# Mutating a minibinder against a TlpA family disulfide reductase

The target was a TlpA family protein disulfide reductase from Gammaproteobacteria, possibly one domain of the full protein.

Target sequence: MREPIRIRLMVFAVMAVLTACARPDASYPLLDGGSLDFAKLKGRVVFINYWAEWCAPCREEIPEFNAFAAAHPEQVQVLSVNFDGVVADTLATQARGLGIEFPTLLRDPRSEFGVPPPMGLPETLVLDRGGKLLRVLAGPQTRADLEAVLAGISP

Starting minibinder, 70 residues: PLSDEEILRYMYRYFRGYRRAARRGDRDYARYYLYMLRYLYRELRRRFRERGDEEGFYEMIDRFLDLAAQ

Modelled complex:
């Protein structure tokens, strides 16, 4: 009675381990070339900033994110994602026009973290040092806001 | 995710933001509020369409228009 169940459980466990070792979609192509692997960001706090060209408050906060990222090059990774999903030369033109100085992802990682579509822009996802979604920042942030978030996360 | 009622309240907030921006000639913020309002309108319509409830969608829009007319 138990022997058939134990054999099936062992086969499932082996298959589960094999599939767990092969994690597709961990790599995200970047606007300026290369790719980003979120698993390699572990140890850093990650800020994923969502913006659109038509978003005035997004434009106003970008310098705050640029300064924050520059101040914490080893502890923090700031990432850019276009809300409209524009691509190629349009994305490059818009990102440059907003003065974004941190990497832009060509693919939206939002669903990987189980976050529903935003009801407003700007929006920033915060991943803890383990790569787990910690919180969602709604609306524009100042550098002081971002510093407070970082300070609240254990080293 | 937000409820339909929460979406309606956000639509009203963005509409009011649009009116303030338009009155002061702030074209950048007026554009921002219109795009956000359009986005939420489309999301609300998508939800009702998936439920097969076209009448319910127009009832929600009538409620929004009543709020906007105040």
């Amino acid at each position: 009675m138990r022997e058939p169940i134990r054999i099936r459980l062992m086969v499932f466990a082996v298959m589960a381990v094999l599939t767990a070792c092969a994690r597709p979609d961990a790599s995200y192509p970047l606007l300026d070339g290369g790719s980003l692997d979120f698993a390699k960001l572990k140890g850093r706090v990650v800020f994923i900033n969502y913006w659109a060209e038509w978003c005035a408050p997004c434009r106003e906060e970008i310098p705050e994110f640029n300064a924050f990222a520059a101040a914490h090059p080893e502890q923090v990774q700031v990432l850019s994602v276009n809300f409209d999903g524009v691509v190629a030369d349009t994305l490059a033109t818009q990102a440059r026009g907003l003065g974004i100085e941190f990497p832009t992802l060509l693919r939206d990682p939002r669903s990987e973290f189980g976050v529903p579509p935003p009801m407003g822009l700007p929006e920033t996802l915060v991943l803890d040092r383990g790569g787990k979604l910690l919180r969602v920042l709604a609306g524009p942030q100042t550098r002081a806001d971002l510093e407070a978030v970082l300070a609240g996360i254990s080293p | 995710p937000l409820s339909d009622e929460e979406i309606l309240r956000y639509m009203y907030r963005y509409f009011r933001g649009y009116r303030r921006a338009a009155r002061r000639g702030d074209r950048d913020y007026a554009r921002y509020y219109l795009y956000m309002l359009r986005y939420l309108y489309r999301e609300l319509r998508r939800r009702f369409r998936e439920r097969g409830d076209e009448e319910g969608f127009y009832e929600m829009i009538d409620r929004f228009l009543d709020l906007a007319a105040q």

The target's site comprised a loop bearing Glu53, Trp54 and Cys55, a helical stretch with Ala56, Pro57, Arg59 and Glu60, and further loops carrying Phe83 and Pro117 through Leu121. The binder faced it mainly with its second helix.

Nobody measured binding here; every structure and outcome came from computational prediction. Each mutant was built from, and compared with, the best design so far, called the working design. All mutations were in the binder, and every residue named below with a number of 53 or higher belongs to the target.

## Tyrosine 10 to aspartate, tyrosine 32 to glutamate, methionine 36 to phenylalanine

Tyr10 grazed the target's Met119. Tyr32 lay against Trp54, Cys55 and Pro57 and hydrogen-bonded to the Leu121 backbone, while Met36 touched Trp54, Gly120 and Leu121. With these mutations in place, the binder was predicted to fall far short of the starting design. No reliable pose emerged. Putting a carboxylate against a largely nonpolar surface was one plausible cost.

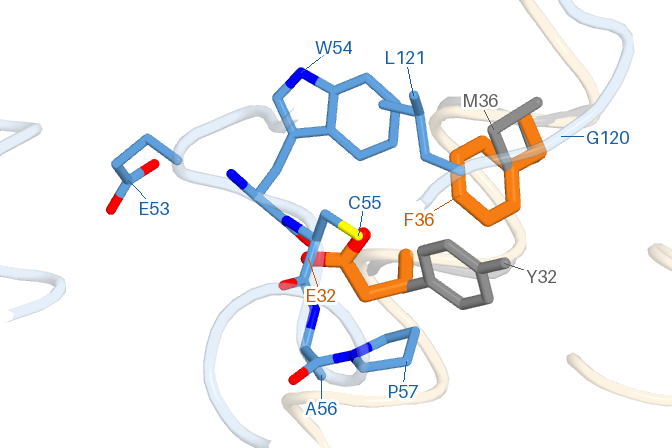
Methionine 36 to phenylalanine and tyrosine 32 to glutamate, overlaid on the earlier pose near Trp54, Pro57 and Leu121, with old side chains gray, new ones orange and target residues blue. These views use one predicted model apiece and draw its polar contacts as dashes; the text counts only contacts that most of the models share.

## Tyrosine 10 to isoleucine, tyrosine 35 to lysine

Tyr10 only brushed Met119, and Tyr35 rested on the target's Trp54. Once the binder took on both mutations, its predicted engagement was enhanced, and this mutant became the working design. Lys35 still met Trp54, while Ile10 had no stable contact. The binder's Glu43 now reached Met119, and Tyr14 lost its hydrogen bond to that residue's backbone. Lysine can lay its carbon chain and positive charge over an indole ring, which may have helped, though neither mutation was tested alone.

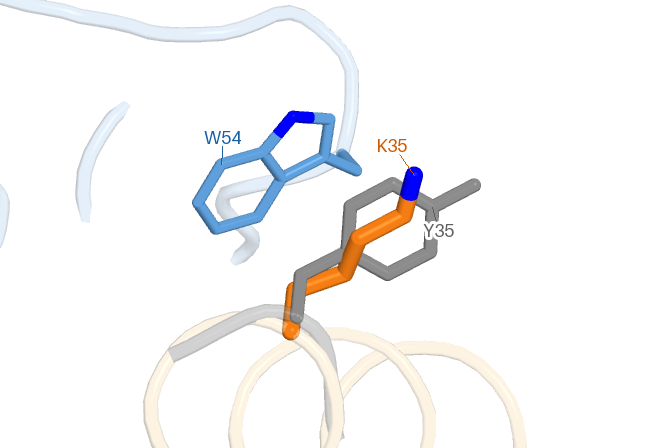
Tyrosine 35 to lysine, beside the target's Trp54.

## Leucine 2 to methionine, methionine 36 to alanine

Leu2, in the binder's opening loop, touched Met119, and Met36 spanned Trp54, Gly120 and Leu121. Under these mutations, predicted affinity dropped sharply. The mutant could not be placed with confidence. Alanine probably left a gap in the middle of the interface, though the position 2 mutation may have contributed.

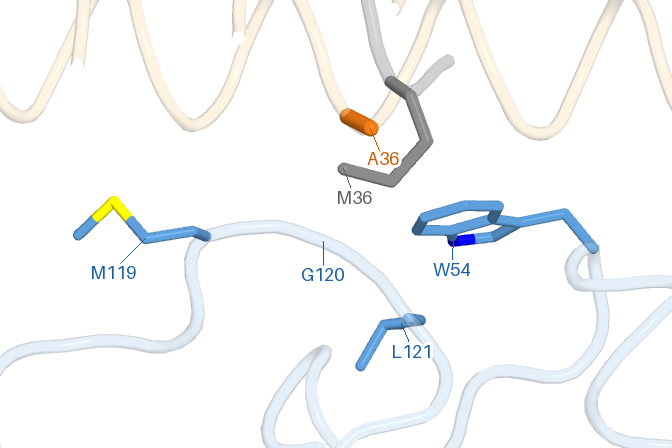
Methionine 36 to alanine, near the target's Trp54, Gly120 and Leu121.

## Arginine 31 to alanine, lysine 35 to glutamine, tyrosine 39 to aspartate

Arg31 formed a salt bridge with the target's Glu53 and, like Lys35, leaned on Trp54. Tyr39 touched Phe83 and hydrogen-bonded to the Pro118 backbone. With all three replaced, the binder was predicted to underperform the working design badly. Its pose was uncertain, perhaps because a charge pair and an aromatic contact were removed together.

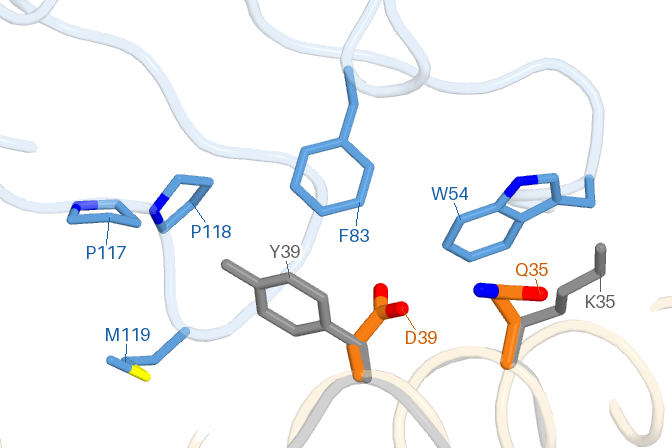
Tyrosine 39 to aspartate and lysine 35 to glutamine, overlaid on the earlier pose near Trp54, Phe83 and Pro118.

## Isoleucine 10 to tyrosine, tyrosine 14 to asparagine

On the first helix, Ile10 had no lasting target contact, and Tyr14 skimmed Met119 and Gly120. When the binder took on this pair, its modelled engagement was roughly preserved, and the working design stayed. Tyr10 settled against Met119, while Asn14 made no consistent contact. These positions may have been forgiving, or the changes may have cancelled.

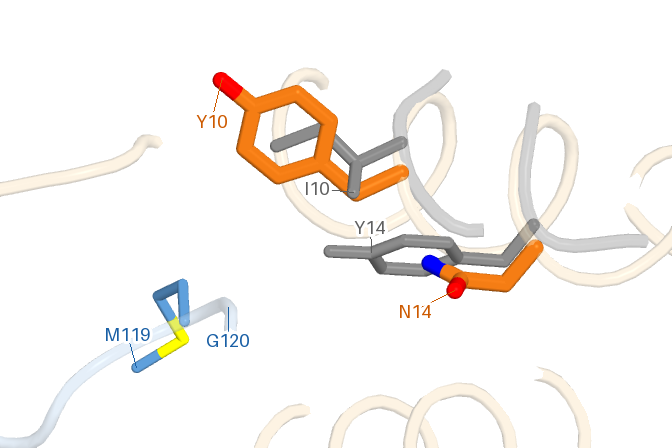
Tyrosine 14 to asparagine and isoleucine 10 to tyrosine, near the target's Met119 and Gly120.

## Leucine 8 to phenylalanine, arginine 31 to tyrosine, tyrosine 32 to phenylalanine

Leu8 did not engage the target. Arg31 paired with Glu53 and touched Trp54, and Tyr32 supplied both ring packing and its bond to Leu121. Under these mutations, computed affinity moved downward. Phe8 remained uninvolved, Tyr31 kept the Trp54 contact, and Phe32 met Trp54, Cys55, Pro57 and Leu121. Packing survived, so the missing salt bridge and hydrogen bond were the likely costs.

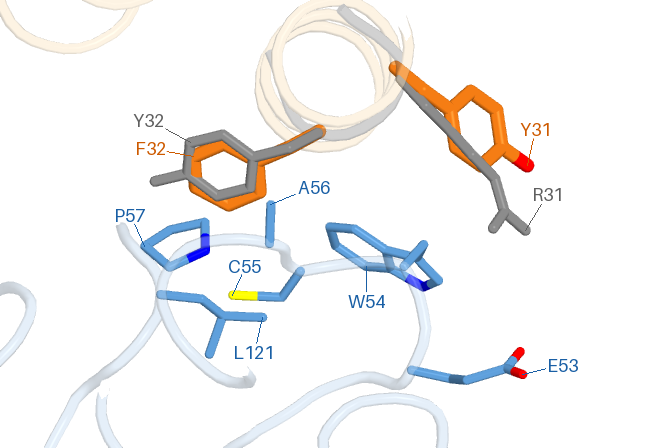
Tyrosine 32 to phenylalanine and arginine 31 to tyrosine, near the target's Glu53, Trp54, Pro57 and Leu121.

## Tyrosine 32 to lysine, tyrosine 39 to asparagine, leucine 40 to tyrosine

Tyr32 and Tyr39 bonded to the target's backbone at Leu121 and Pro118, respectively, and Leu40 touched Met119. With these mutations in place, the binder appeared far weaker in the prediction. No dependable pose was found. Lysine and asparagine can donate hydrogen bonds, but presumably could not reproduce a tyrosine's flat surface and precise reach.

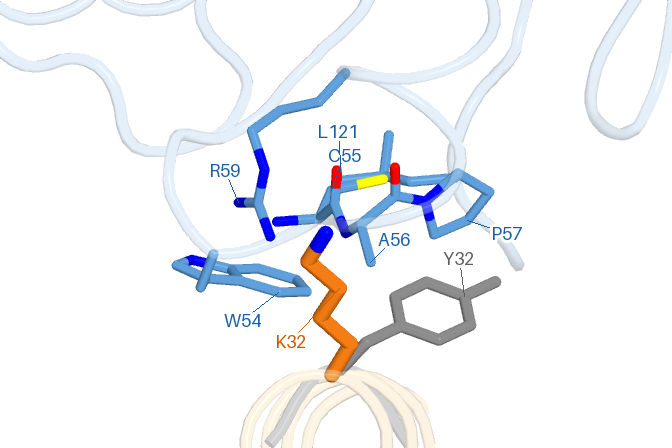
Tyrosine 32 to lysine, overlaid on the earlier pose near Trp54, Cys55, Pro57 and Leu121.

## Aspartate 28 to glutamate, tyrosine 29 to tryptophan

Asp28 lightly touched the target's Trp54 and Ala56. Tyr29 covered Ala56, Pro57 and Glu60 and hydrogen-bonded to Glu60. Once the binder took on both mutations, its predicted engagement was severely impaired. Yet Glu28 formed a salt bridge with Arg59, Trp29 kept the tyrosine's contacts, and the binder's Tyr14 regained its bond to Met119. The contacts did not explain this loss.

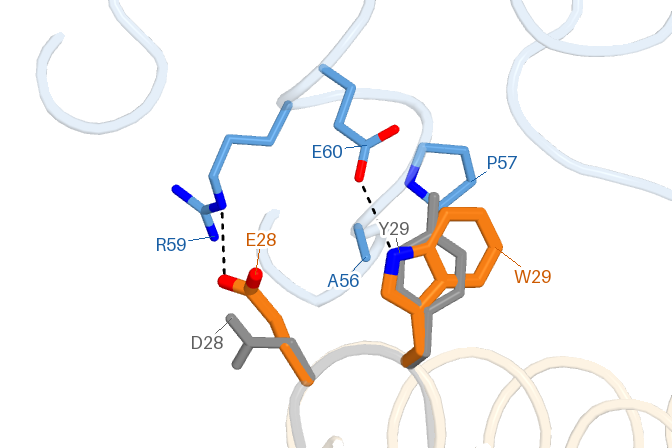
Tyrosine 29 to tryptophan and aspartate 28 to glutamate, near the target's Pro57, Arg59 and Glu60.

## Isoleucine 7 to glutamine, tyrosine 32 to isoleucine

Ile7 rested on the target's Met119, and Tyr32 linked the Trp54 region to Leu121. Under this pair, predicted affinity fell steeply, leaving no trustworthy pose. Short, branched isoleucine lacks both ring and hydroxyl, and polar glutamine may have been a poorer neighbor for methionine.

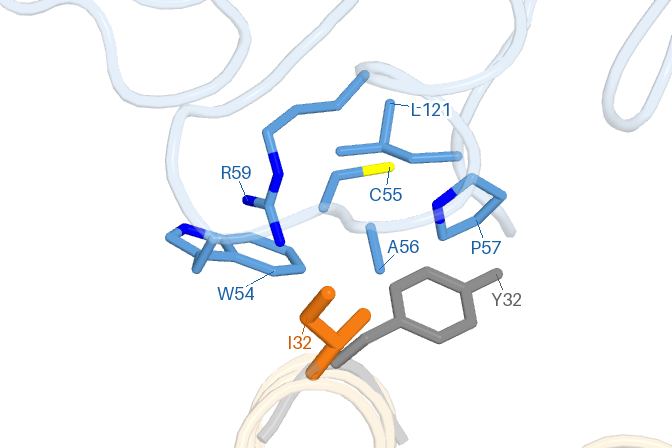
Tyrosine 32 to isoleucine, overlaid on the earlier pose near Trp54, Pro57 and Leu121.

## Lysine 35 to tyrosine, tyrosine 39 to arginine, tyrosine 41 to phenylalanine

Lys35 lay on Trp54, Tyr39 engaged Phe83 and Pro118, and Tyr41 had no steady partner on the target. With these mutations in place, the binder was predicted to trail the working design by a wide margin. Tyr35 touched Trp54, Arg39 touched Trp54 and Phe83, and Phe41 stayed uninvolved. The Pro118 hydrogen bond vanished, as did Met36's contact with Leu121, suggesting a looser hold on that loop.

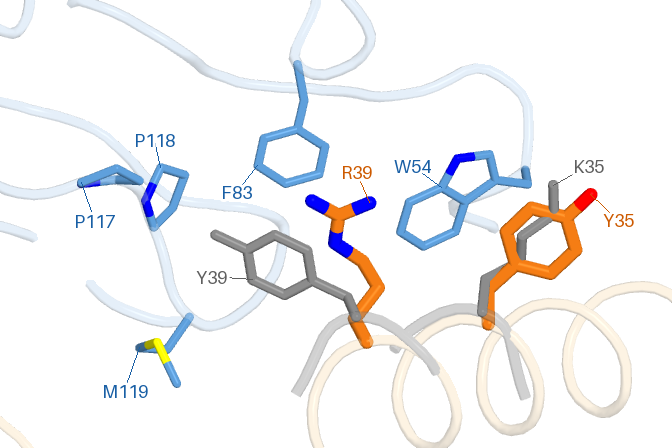
Tyrosine 39 to arginine and lysine 35 to tyrosine, near the target's Trp54, Phe83 and Pro118.

## Tyrosine 29 to histidine, arginine 31 to methionine, tyrosine 32 to phenylalanine

Besides packing, these residues made polar links to the target's Glu60, Glu53 and Leu121, respectively. When the binder took on all three mutations, its expected engagement was greatly impaired, and its placement became uncertain. Methionine has no charge, phenylalanine no hydroxyl and histidine less reach, so all three links may have failed.

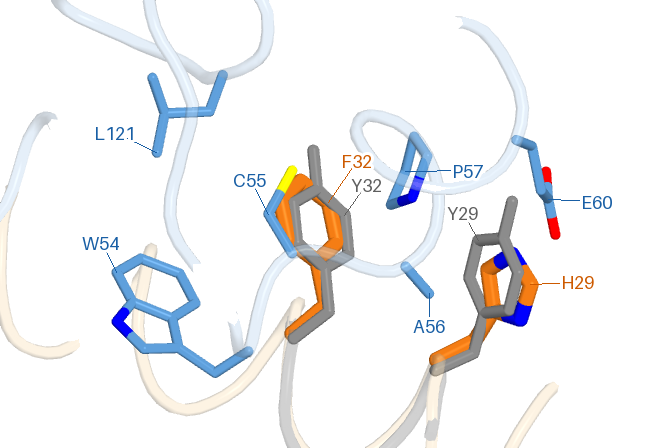
Tyrosine 32 to phenylalanine and tyrosine 29 to histidine, near the target's Trp54, Pro57, Glu60 and Leu121.

## Aspartate 28 to glycine, tyrosine 39 to tryptophan

Asp28 grazed Trp54 and Ala56, while Tyr39 bridged the target's Phe83 and Pro118. Under these mutations, computed affinity moved far downward, with no convincing pose. Glycine tends to destabilize helices, and tryptophan places its hydrogen-bond donor differently from tyrosine; either could have mattered.

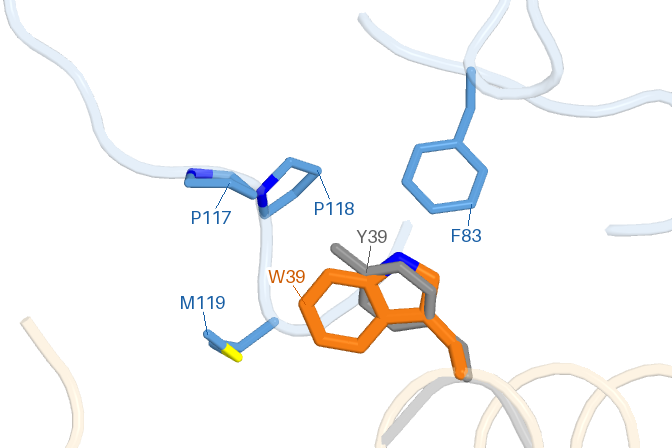
Tyrosine 39 to tryptophan, overlaid on the earlier pose near Phe83 and Pro118.

## Tyrosine 32 to isoleucine, lysine 35 to valine

Both original residues lay against the target's Trp54, and Tyr32 also reached Cys55, Pro57 and Leu121. With this pair in place, the binder was predicted to perform much worse. It found no well-defined position. Two short, beta-branched side chains probably covered Trp54 poorly and may have weakened the helix.

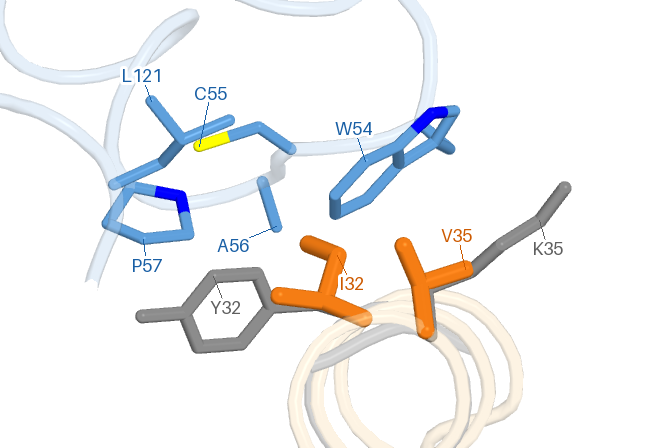
Tyrosine 32 to isoleucine and lysine 35 to valine, overlaid on the earlier pose near Trp54, Pro57 and Leu121.

## Leucine 2 to tyrosine, glutamate 43 to valine, arginine 46 to glutamate

Leu2 and Glu43 both touched the target's Met119, while Arg46 had no regular contact. Once the binder took on these mutations, its predicted engagement was enhanced, making this the new working design. Tyr2 packed against Met119, Val43 only brushed it, and Glu46 remained uninvolved. Aromatic rings pair well with methionine, and removing a nearby carboxylate may have helped, but the contributions could not be separated.

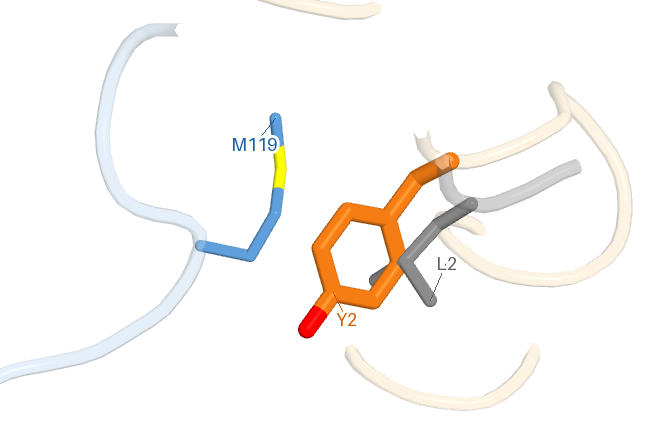
Leucine 2 to tyrosine, beside the target's Met119.

## Tyrosine 2 to leucine, leucine 40 to phenylalanine

Tyr2 and Leu40 each rested on the target's Met119. Under these mutations, modelled affinity declined. Both replacements still touched Met119, and Tyr32 added packing with Leu121, but Ile7 lost Met119 and Tyr39 lost its Pro118 bond. The larger Phe40 may have nudged the target loop, or Tyr2's ring may have been missed.

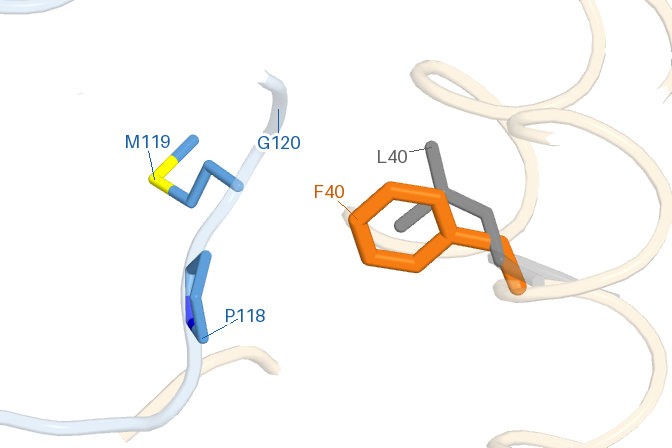
Leucine 40 to phenylalanine, near the target's Pro118, Met119 and Gly120.

## Leucine 8 to phenylalanine, arginine 51 to glutamate

Neither Leu8, on the first helix, nor Arg51, on the second, consistently touched the target. With both mutations in place, the binder was predicted to roughly match the working design, which was retained. The replacements also stayed out of contact. This suggested that the earlier loss involving Phe8 came from positions 31 and 32.

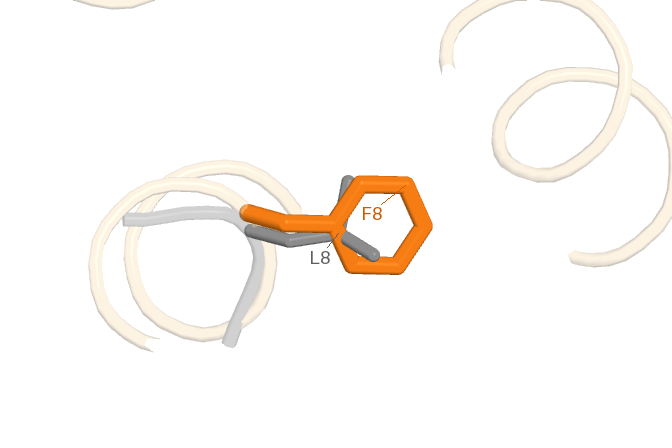
Leucine 8 to phenylalanine, with no target residue close enough to draw.

## Isoleucine 10 to tyrosine, aspartate 28 to tryptophan, methionine 36 to phenylalanine

In this working design, Ile10 touched Met119, Asp28 formed a salt bridge with Arg59, and Met36 met Trp54, Gly120 and Leu121. When the binder took on these mutations, its predicted engagement was heavily impaired. Tyr10 kept Met119, but Trp28 merely skimmed Trp54, Ala56 and Arg59. Phe36 added Phe83 and Met119 to its contacts, and Tyr32 gained packing with Leu121, while Tyr39 lost its Pro118 bond. Extra packing apparently could not offset the lost polar links, and the rigid Phe36 may have crowded the interface.

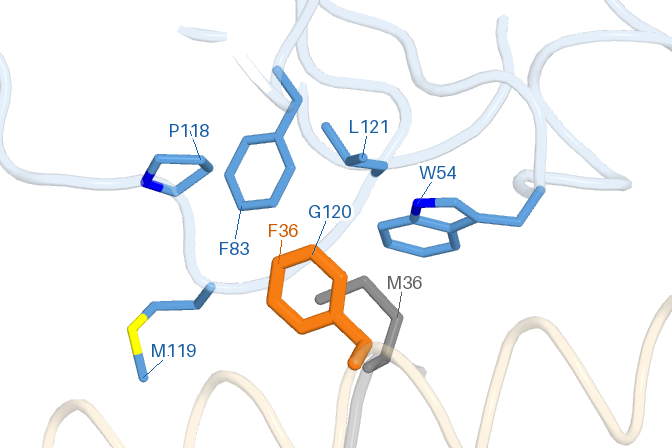
Methionine 36 to phenylalanine, among the target's Trp54, Phe83, Met119 and Leu121.

## The final design

The best design carried leucine 2 to tyrosine, tyrosine 10 to isoleucine, tyrosine 35 to lysine, glutamate 43 to valine and arginine 46 to glutamate. It was predicted to bind far better than the start, with a confidently modelled interface.

Final sequence: PYSDEEILRIMYRYFRGYRRAARRGDRDYARYYLKMLRYLYRVLRERFRERGDEEGFYEMIDRFLDLAAQ

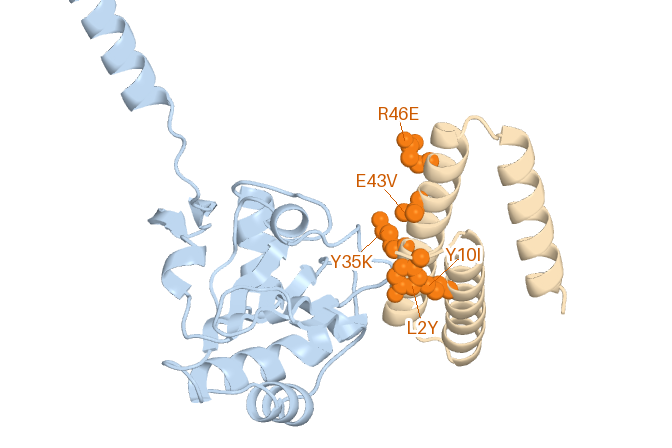
The final complex, with the target pale blue, the binder pale orange and side chains that differ from the start as orange spheres.

## What this target wants from a binder

The predictions favored tyrosines at binder positions 29, 32 and 39, each combining ring packing with a hydrogen bond, to the target's Glu60 and the backbones of Leu121 and Pro118, respectively. They favored flexible, nonpolar Met36 between Trp54 and Leu121, Lys35 along Trp54, and complementary charges, with Asp28 facing Arg59 and Arg31 facing Glu53. Around the target's Met119, they favored the binder's Tyr2, Ile7, Ile10 and Leu40, with Tyr14 bonding to its backbone, although positions 10 and 14 seemed more tolerant.

The predictions argued against replacing the three central tyrosines, even with other aromatics, shrinking or enlarging Met36, or giving up the salt bridges. Because mutations always came in groups, these preferences remain inferences about individual positions.